# Antibody design against UPF0102 protein EBY57_06105

Target, from Actinomycetota: MADSYRRGVLAERRVALNYQRCGFVVLERNWRCRAGELDLIVARDSTLVIVEVKWRRSAHFGGPAAAVTETKQSRMRAATAIWLAEHPEWSQRDDVAMRFDVAAVTGGEINILESAF

Starting antibody Fv, numbered sequentially along each chain: VH: EVQLVESGGALVQPGRSLRLSCAASGFTDRSIGSHWVRQAPGKGLEWVSGIKSDSTLTGYADSVKGRFTISRDNAKNSLYLQVNSLRAEDTALYYCVKEELSRDDDTDEYRFTDYWGQGTLVTVSS VL: DIVMTQFPLSLPVTPGEPASISCRSSQSLRIGNLGFLADWYLQKPGQSPQLLIYLAKIRLSGVPDRFSGSGSGTDFTLKISRVEAEDVGVYYCMQLIKGETFGQGTRLEIK

Predicted complex (target, then binder):
């Protein structure tokens, strides 16, 4: 449990730094609501990105394993809707481009699948 | 076993103030927010106020804005509602609600649970 | 404020038969293309309310699949495909777009 938690925290931190180096600002980390938890919410200009961080010990797990299940996707969309209801500075804008990314972390490598769903 | 116990309700005259309290026991640190919801005798539910577990957001129903103040004390695992300038229409049973989000490690699924107390009765009568 | 109006206010149902409860909001509950911020709660006799459905149509884990939610914009419906005795209570819709507002409730009873 301690090792999995520590690796999860490190993976999320590294993904957040990756987005920050690309000019994004971290708006939320491990944001929780009745629909679940969002790993990261980041923004740059009018782009809002919800990021699911997946940590793996090995890249040899198979391609579809990086996919987020339909149930998880539904939960993430629900949680994002609740977050937007709490943040009118974003939900009231009509210029916002929103996407859901998956960040796969394997050892020392980060692979971002932009607009994964 | 999770328990919420409200207190502080009383029979008071209009214009008076009360401090409602909610003590929680059996809880973990999985709280995401807390609310006060009231139910006038024989009537439906009315949300009154809410506060995030990290206190980053508070909210109030229009009917109580400026008169009621929600607060919490994490050290005592307690939620409070200061109710000022009470009116006849504030007569209700006041429920404390605590929201928790737990994680099922086997399925990596989150489970939402809300816990409600039995309520504390506020009666405002001239 | 957003007003939530429920129909009917009282709903007697024969066990095994379907039930349908409607809720209308005074303003759209849409959040972009993500859904509608409308929830359904049940308060069983002598119990605290419990959430059944969020975002108009997503069942909370553990809620039987005989419950379903639908709707769009300002009109929302909760359906129970086959009413059981344990479904008795008062059903409330609630909006989360601007603060939180409950409907006045629909009392479902077995006749």
């Amino acid at each position: 449990m301690a090792d999995s938690y520590r690796r999860g925290v490190l993976a999320e931190r590294r993904v957040a730094l990756n987005y920050q180096r690309c000019g994004f600002v971290v708006l939320e980390r491990n944001w929780r609501c009745r629909a679940g938890e969002l790993d990261l919410i980041v923004a740059r200009d009018s782009t809002l990105v919800i990021v699911e961080v997946k940590w793996r010990r090995s890249a040899h797990f198979g391609g579809p394993a990086a996919a987020v299940t339909e149930t998880k996707q539904s939960r993430m969309r629900a949680a994002t809707a609740i977050w937007l209801a709490e943040h009118p500075e974003w939900s009231q804008r009509d210029d916002v481009a929103m996407r859901f990314d998956v960040a796969a972390v394997t050892g020392g490598e980060i692979n971002i699948l932009e607009s994964a769903f | 076993e999770v328990q919420l116990v409200e207190s502080g309700g009383a029979l008071v005259q209009p214009g008076r103030s009360l401090r409602l309290s909610c003590a929680a026991s059996g809880f973990t640190d999985r709280s995401i927010g807390s609310h006060w919801v009231r139910q006038a005798p024989g009537k439906g539910l009315e949300w009154v106020s809410g506060i995030k577990s990290d206190s980053t957001l508070t909210g109030y129903a229009d009917s109580v804005k400026g008169r009621f103040t929600i607060s919490r004390d994490n050290a005592k695992n307690s939620l409070y509602l200061q109710v000022n300038s009470l009116r006849a229409e504030d007569t209700a049973l006041y429920y404390c609600v605590k929201e928790e989000l737990s994680r099922d490690d086997d399925t990596d699924e989150y489970r939402f649970t809300d816990y409600w107390g039995q309520g504390t009765l506020v009666t405002v009568s001239s | 404020d957003i007003v939530m109006t429920q129909f009917p206010l009282s709903l007697p149902v024969t066990p095994g038969e379907p039930a349908s409860i409607s809720c209308r909001s005074s303003q759209s509950l849409r959040i972009g293309n993500l859904g509608f911020l409308a929830d359904w709660y049940l308060q069983k006799p002598g119990q605290s309310p419990q959430l059944l459905i969020y975002l108009a149509k997503i069942r909370l884990s553990g809620v039987p699949d005989r419950f379903s939610g639908s709707g769009s914009g300002t009109d929302f419906t909760l359906k129970i495909s086959r009413v059981e005795a344990e479904d008795v209570g008062v059903y409330y819709c609630m909006q989360l777009i601007k603060g939180e507002t409950f409907g006045q409730g629909t009392r479902l009873e077995i006749k």

Nothing here was tested at the bench: all structures and effects on binding are computed predictions.

## Design 1: heavy Y110E, light I31W

Problem: How does the starting antibody respond to heavy Y110E and light I31W?

Solution: The pair is predicted to be strongly deleterious. Heavy Tyr110 originally packs against target Gly36 and Glu37 and hydrogen-bonds to the latter, while light Ile31 touches target Ala81, Leu84 and Ala85. The variant has no reliable pose. Glutamate may repel target Glu37, or tryptophan may crowd the helix.

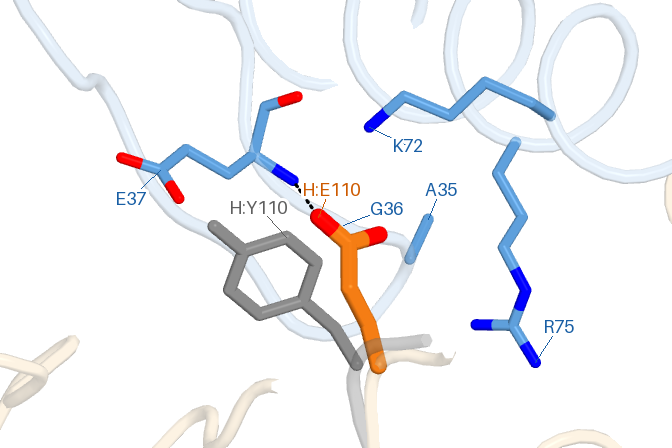
Heavy Y110E near target Gly36 and Glu37, with the old side chain gray, the new one orange and target residues blue. Dashes in these pictures mark polar contacts in a single prediction; a bond that most other predictions lack is treated as absent in the text.

## Design 2: heavy E99Y

Problem: What does heavy E99Y do in CDR-H3?

Solution: It is predicted to be deleterious, and the complex cannot be placed with confidence. Heavy Glu99 forms a salt bridge with target Arg34, which uncharged tyrosine cannot reproduce. That loss is the likely cause.

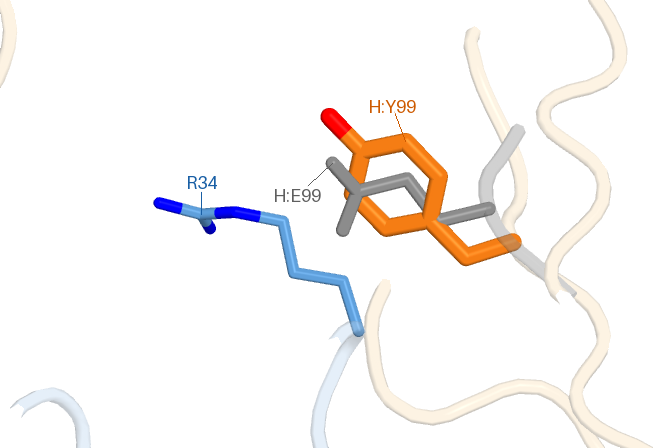
Heavy E99Y beside target Arg34.

## Design 3: heavy S31D, light I31F

Problem: How do heavy S31D and light I31F fare together?

Solution: The prediction is strongly deleterious, with no dependable pose. Heavy Ser31 only grazes target Arg32, whereas light Ile31 lies against the target helix. Both aromatic replacements of light Ile31 accompany large losses, suggesting limited room, though neither is tested alone.

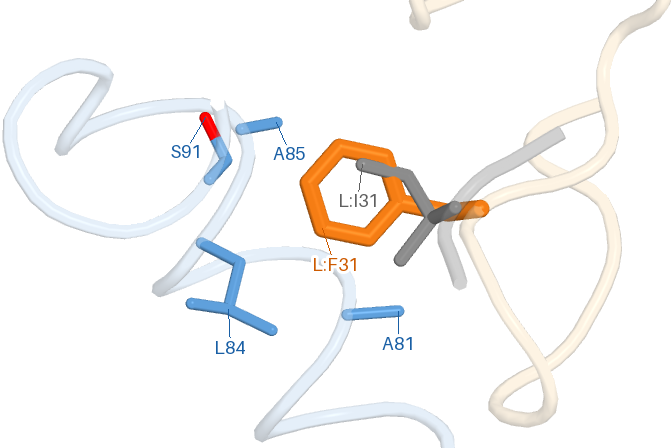
Light I31F with target Ala81, Leu84 and Ala85.

## Design 4: heavy R30G/I32L

Problem: What follows from heavy R30G/I32L in CDR-H1?

Solution: These edits are predicted to be neutral. Heavy Gly30 loses the backbone hydrogen bond that arginine makes to target Arg32. Heavy Leu32 keeps isoleucine's contacts with target Arg32 and Cys33 and adds Arg34, so the changes may offset each other.

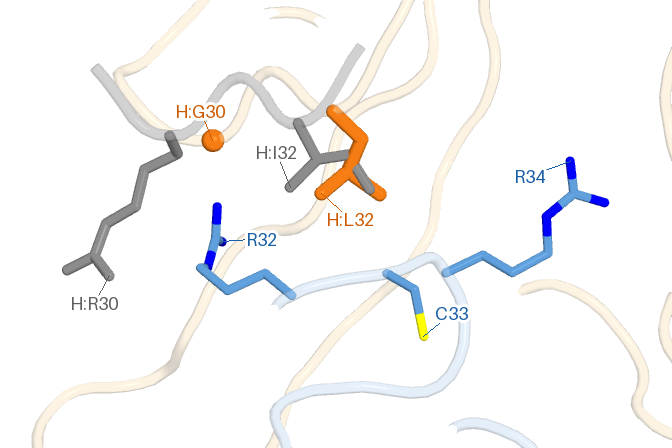
Heavy R30G/I32L beside target Arg32, Cys33 and Arg34.

## Design 5: heavy L57I/L101Y, light L34Y/I58V

Problem: What is the effect of heavy L57I/L101Y with light L34Y/I58V?

Solution: Overall, the set is predicted to be neutral, although the pose shifts. Light Leu34 rests on target Arg77, Thr80, Ala81, Met98 and Phe100; tyrosine merely brushes target Ser74 and Ala78. Heavy Ile57 loosens contact with target Glu86, and light Val58 loses an already faint contact. Heavy Tyr101 holds target Arg32 but releases Gly36. A new salt bridge from heavy Arg103 to target Glu37 may help compensate.

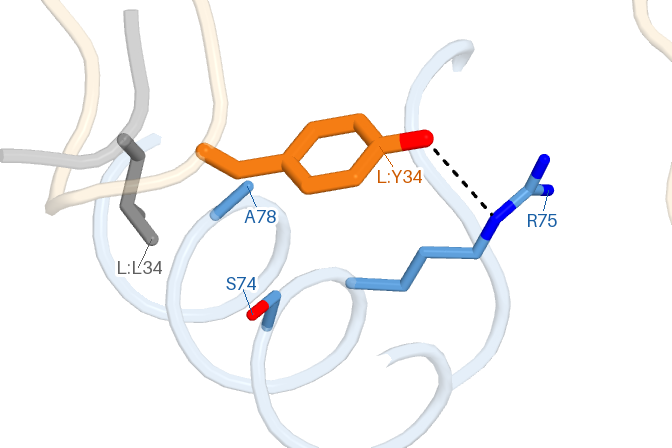
Light L34Y near target Ser74, Arg75 and Ala78, with the old binder laid onto the new pose.

## Design 6: heavy G33R, light I31L

Problem: How does heavy G33R combine with light I31L?

Solution: The combination is predicted to be beneficial and becomes the current lead. Heavy Arg33 replaces a noncontacting glycine and brings like charge near target Arg34, hardly an obvious advantage. Light Leu31 keeps only target Ala81 of isoleucine's partners.

The gain may arise nearby: light Leu34 forms a backbone hydrogen bond with target Ala78, light Leu37 reaches target Ile82, and light Leu55 meets target Ala35. Neither edit can be credited separately.

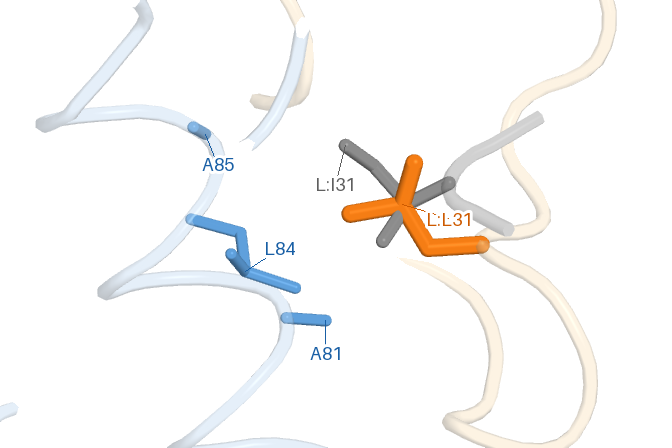
Light I31L with target Ala81, Leu84 and Ala85.

## Design 7: heavy I32S

Problem: What happens when the current lead takes heavy I32S?

Solution: A deleterious effect is predicted. Heavy Ile32 covers target Arg32 and Cys33, but small, polar serine reaches only Arg32. The pose moves, and although heavy Arg30 gains contacts, heavy Lys52 loses its salt bridge to target Glu86. Hydrophobic bulk probably steadies this region, consistent with leucine being tolerated earlier.

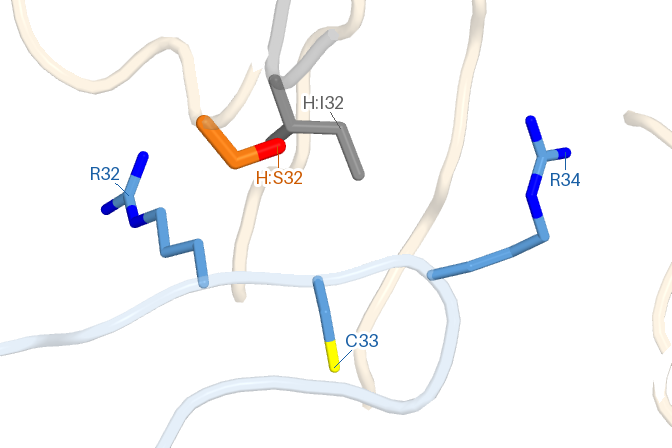
Heavy I32S beside target Arg32, Cys33 and Arg34.

## Design 8: light L34I/Y54W

Problem: How does the interface respond to light L34I/Y54W?

Solution: Together they are predicted to be deleterious. Light Ile34 loses leucine's packing with target Thr80 and Phe100 and its backbone bond to target Ala78. In the framework, light Trp54 adds target Ala35 and Ala78 to tyrosine's contact with Arg34, but neighboring light residues lose contacts. Either altered branching or added bulk could be responsible.

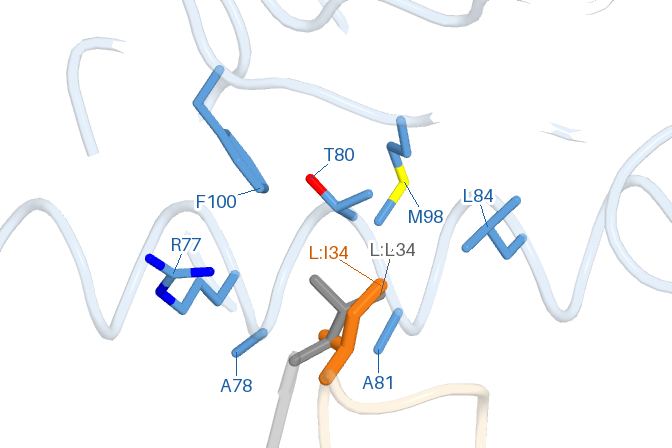
Light L34I with target Arg77, Thr80, Ala81, Met98 and Phe100.

## Design 9: heavy K52H, light N33E

Problem: What comes of heavy K52H with light N33E?

Solution: The predicted effect is neutral. Heavy His52 trades lysine's salt bridge to target Glu86 for a hydrogen bond and packs against target Trp31. Light Glu33 loses asparagine's hydrogen bond to target Arg77, despite its complementary charge. Elsewhere, gains and losses around target Arg32 may roughly balance.

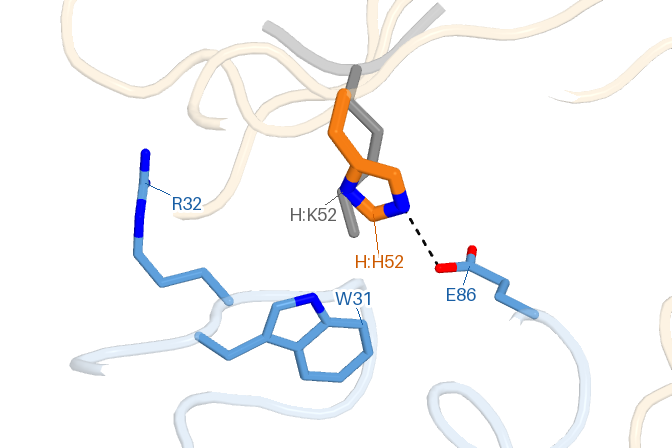
Heavy K52H with target Trp31, Arg32 and Glu86.

## Design 10: heavy E99F, light D39Y

Problem: What do heavy E99F and light D39Y do together?

Solution: They are predicted to be strongly deleterious, leaving the pose uncertain. Heavy Glu99 and light Asp39 both form salt bridges with target Arg34. Aromatic rings remove both negative charges, so, as in design 2, this arginine appears to need acidic partners.

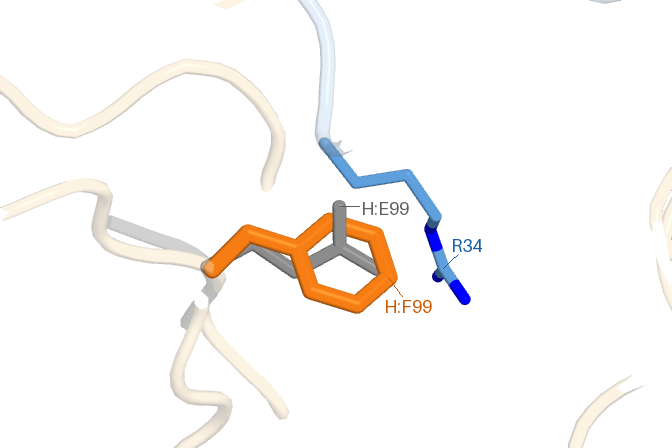
Heavy E99F near target Arg34, with the variant laid onto the earlier design's pose.

## Design 11: heavy L101F

Problem: How does heavy L101F play out in CDR-H3?

Solution: This single edit is predicted to be strongly deleterious. Heavy Phe101 keeps leucine's packing on target Arg32 and Gly36 and adds Glu37, but loses the backbone hydrogen bond to Arg32. Heavy Tyr110 also loses its bond to target Glu37. The ring may disturb these polar contacts, yet tyrosine is tolerated in design 5's shifted pose, so size alone is no explanation.

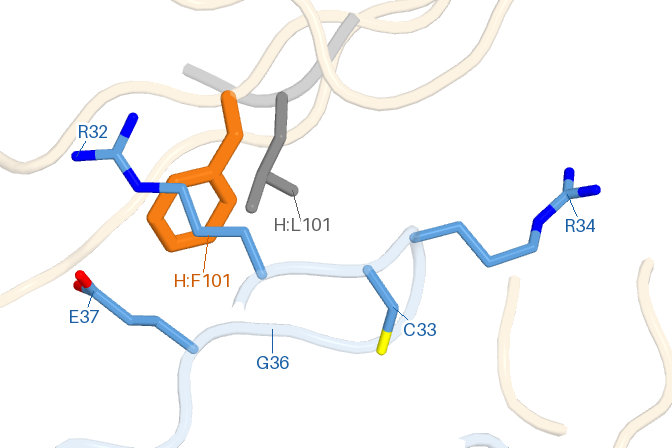
Heavy L101F beside target Arg32, Gly36 and Glu37.

## Design 12: heavy D108Y

Problem: What does heavy D108Y change?

Solution: It is predicted to be neutral. Neither aspartate nor tyrosine at this CDR-H3 position touches the target consistently, which probably explains the indifference.

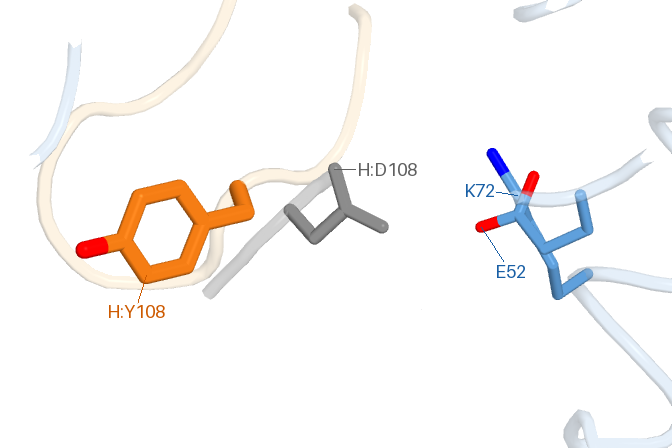
Heavy D108Y with target Glu52 and Lys72.

## Design 13: heavy D108Q, light N33W

Problem: Where do heavy D108Q and light N33W leave the antibody?

Solution: Again the prediction is neutral. Heavy Gln108, like aspartate, makes no lasting contact. Light Trp33 exchanges asparagine's hydrogen bond to target Arg77 for packing on target Arg77 and Phe100, apparently an even trade.

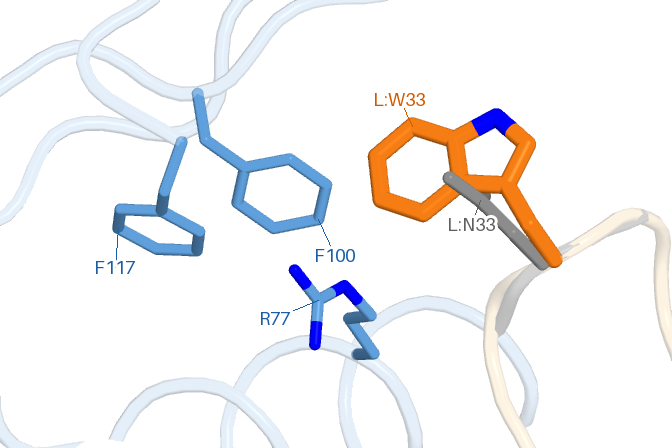
Light N33W with target Arg77 and Phe100.

## Design 14: light G32F

Problem: What is the result of light G32F in CDR-L1?

Solution: The edit is predicted to be beneficial and joins the current lead. Where glycine has no stable contact, light Phe32 packs against target Leu84, Val96 and Met98. Covering this hydrophobic patch probably outweighs the lost backbone bond between light Leu34 and target Ala78. Light Leu31 meanwhile moves from target Ala81 to Ala85.

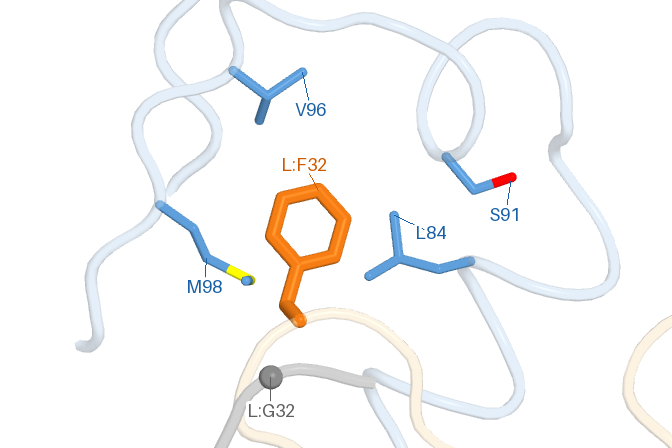
Light G32F with target Leu84, Val96 and Met98.

## Design 15: heavy F112W

Problem: How does the current lead respond to heavy F112W?

Solution: The model predicts a deleterious effect. Both rings pack on target Arg34, while light Phe32 gains target Ser91 and light Leu37 loses target Ile82. These contacts explain little, though the larger ring may crowd the arginine's surroundings.

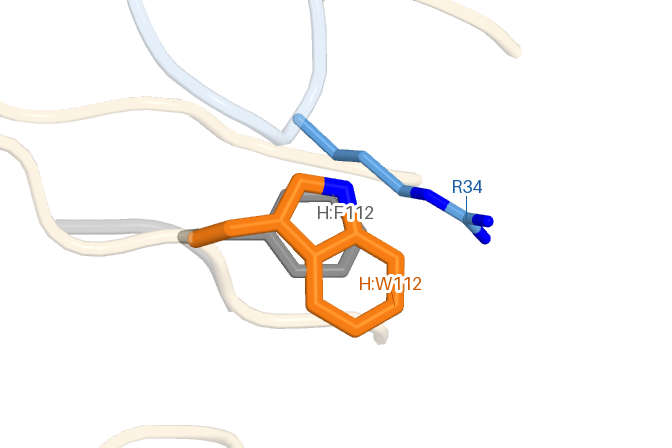
Heavy F112W beside target Arg34.

## Design 16: heavy S102Q, light L34V/Y54A/L96V

Problem: What follows from heavy S102Q with light L34V/Y54A/L96V?

Solution: This set is predicted to be deleterious. Heavy position 102 stays out of steady contact, and light Val34 loses target Thr80. Light Ala54 gives up tyrosine's packing on target Arg34, which light Val96 now only skims. Thinner packing is a plausible cause, but no single edit is isolated.

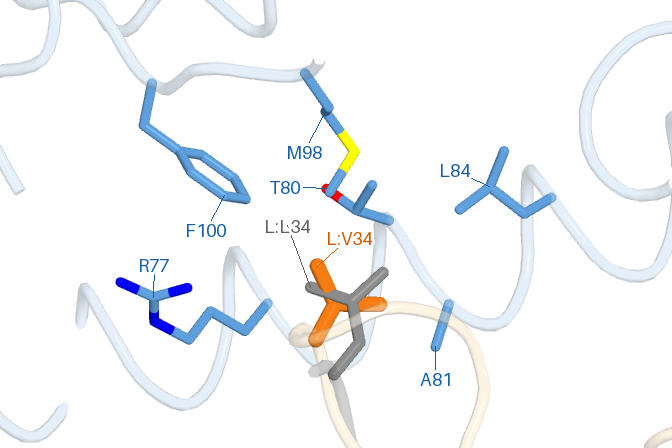
Light L34V with target Arg77, Thr80, Ala81, Met98 and Phe100.

## Design 17: heavy F112V/D114V, light G35P/G99P

Problem: How does heavy F112V/D114V fare with light G35P/G99P?

Solution: The group is predicted to be beneficial and is carried forward. Light Pro35 packs on target Arg77 and Ala78, which glycine does not, and may stiffen CDR-L1. Heavy Val112 retains contact with target Arg34. Heavy position 114 and light position 99 make no steady contact before or after.

Heavy Arg33 no longer sits against the like charge of target Arg34. It hydrogen-bonds to the backbone of target Arg32 and replaces heavy Lys52 in the salt bridge to target Glu86. This rearrangement may contribute, but the four edits share the credit.

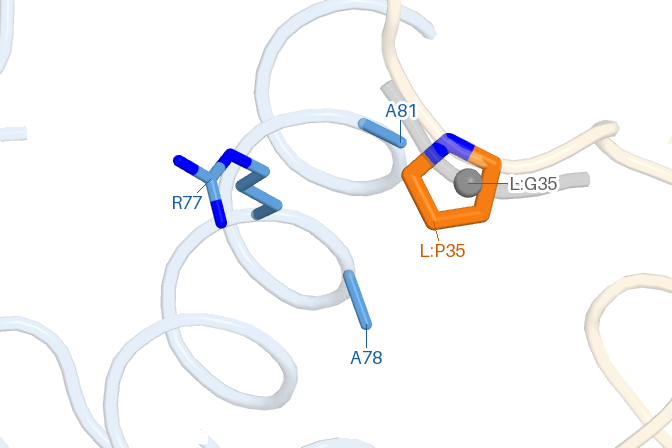
Light G35P with target Arg77, Ala78 and Ala81.

## The final design

Design 17 is the best overall, with a confidently modelled interface and a large predicted improvement over the start. It carries heavy G33R/F112V/D114V and light I31L/G32F/G35P/G99P.

Final sequence: VH: EVQLVESGGALVQPGRSLRLSCAASGFTDRSIRSHWVRQAPGKGLEWVSGIKSDSTLTGYADSVKGRFTISRDNAKNSLYLQVNSLRAEDTALYYCVKEELSRDDDTDEYRVTVYWGQGTLVTVSS VL: DIVMTQFPLSLPVTPGEPASISCRSSQSLRLFNLPFLADWYLQKPGQSPQLLIYLAKIRLSGVPDRFSGSGSGTDFTLKISRVEAEDVGVYYCMQLIKPETFGQGTRLEIK

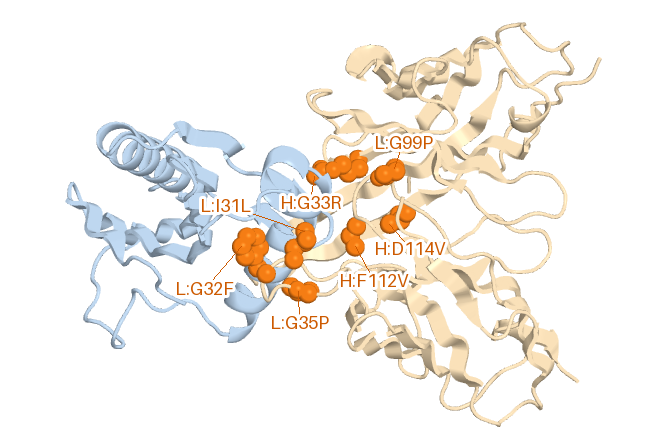
The final complex, with the target pale blue, the binder pale orange and side chains that differ from the start as orange spheres.

## What this target wants

The predictions favor two acidic partners for target Arg34, heavy Glu99 and light Asp39, with packing from heavy Ile32, Leu101 and Val112 and light Tyr54. Around this center, heavy Tyr110 hydrogen-bonds to target Glu37 and heavy Arg33 pairs with target Glu86. Heavy Asp108 ends up bridging to target Arg75, although it was replaceable earlier.

Along the target's helix and adjoining strand, the predictions favor a hydrophobic CDR-L1: leucines at light positions 31, 34 and 37, proline at 35, and phenylalanine at 32 covering target Leu84, Val96 and Met98. That phenylalanine is the only edit predicted to help in isolation.

They argue against aromatic replacements for the acids around target Arg34, and against heavy Ser32, Phe101 or Trp112. Less certainly, because the edits come in combination, they disfavor glutamate at heavy 110, aromatics at light 31, isoleucine or valine at light 34, and tryptophan or alanine at light 54.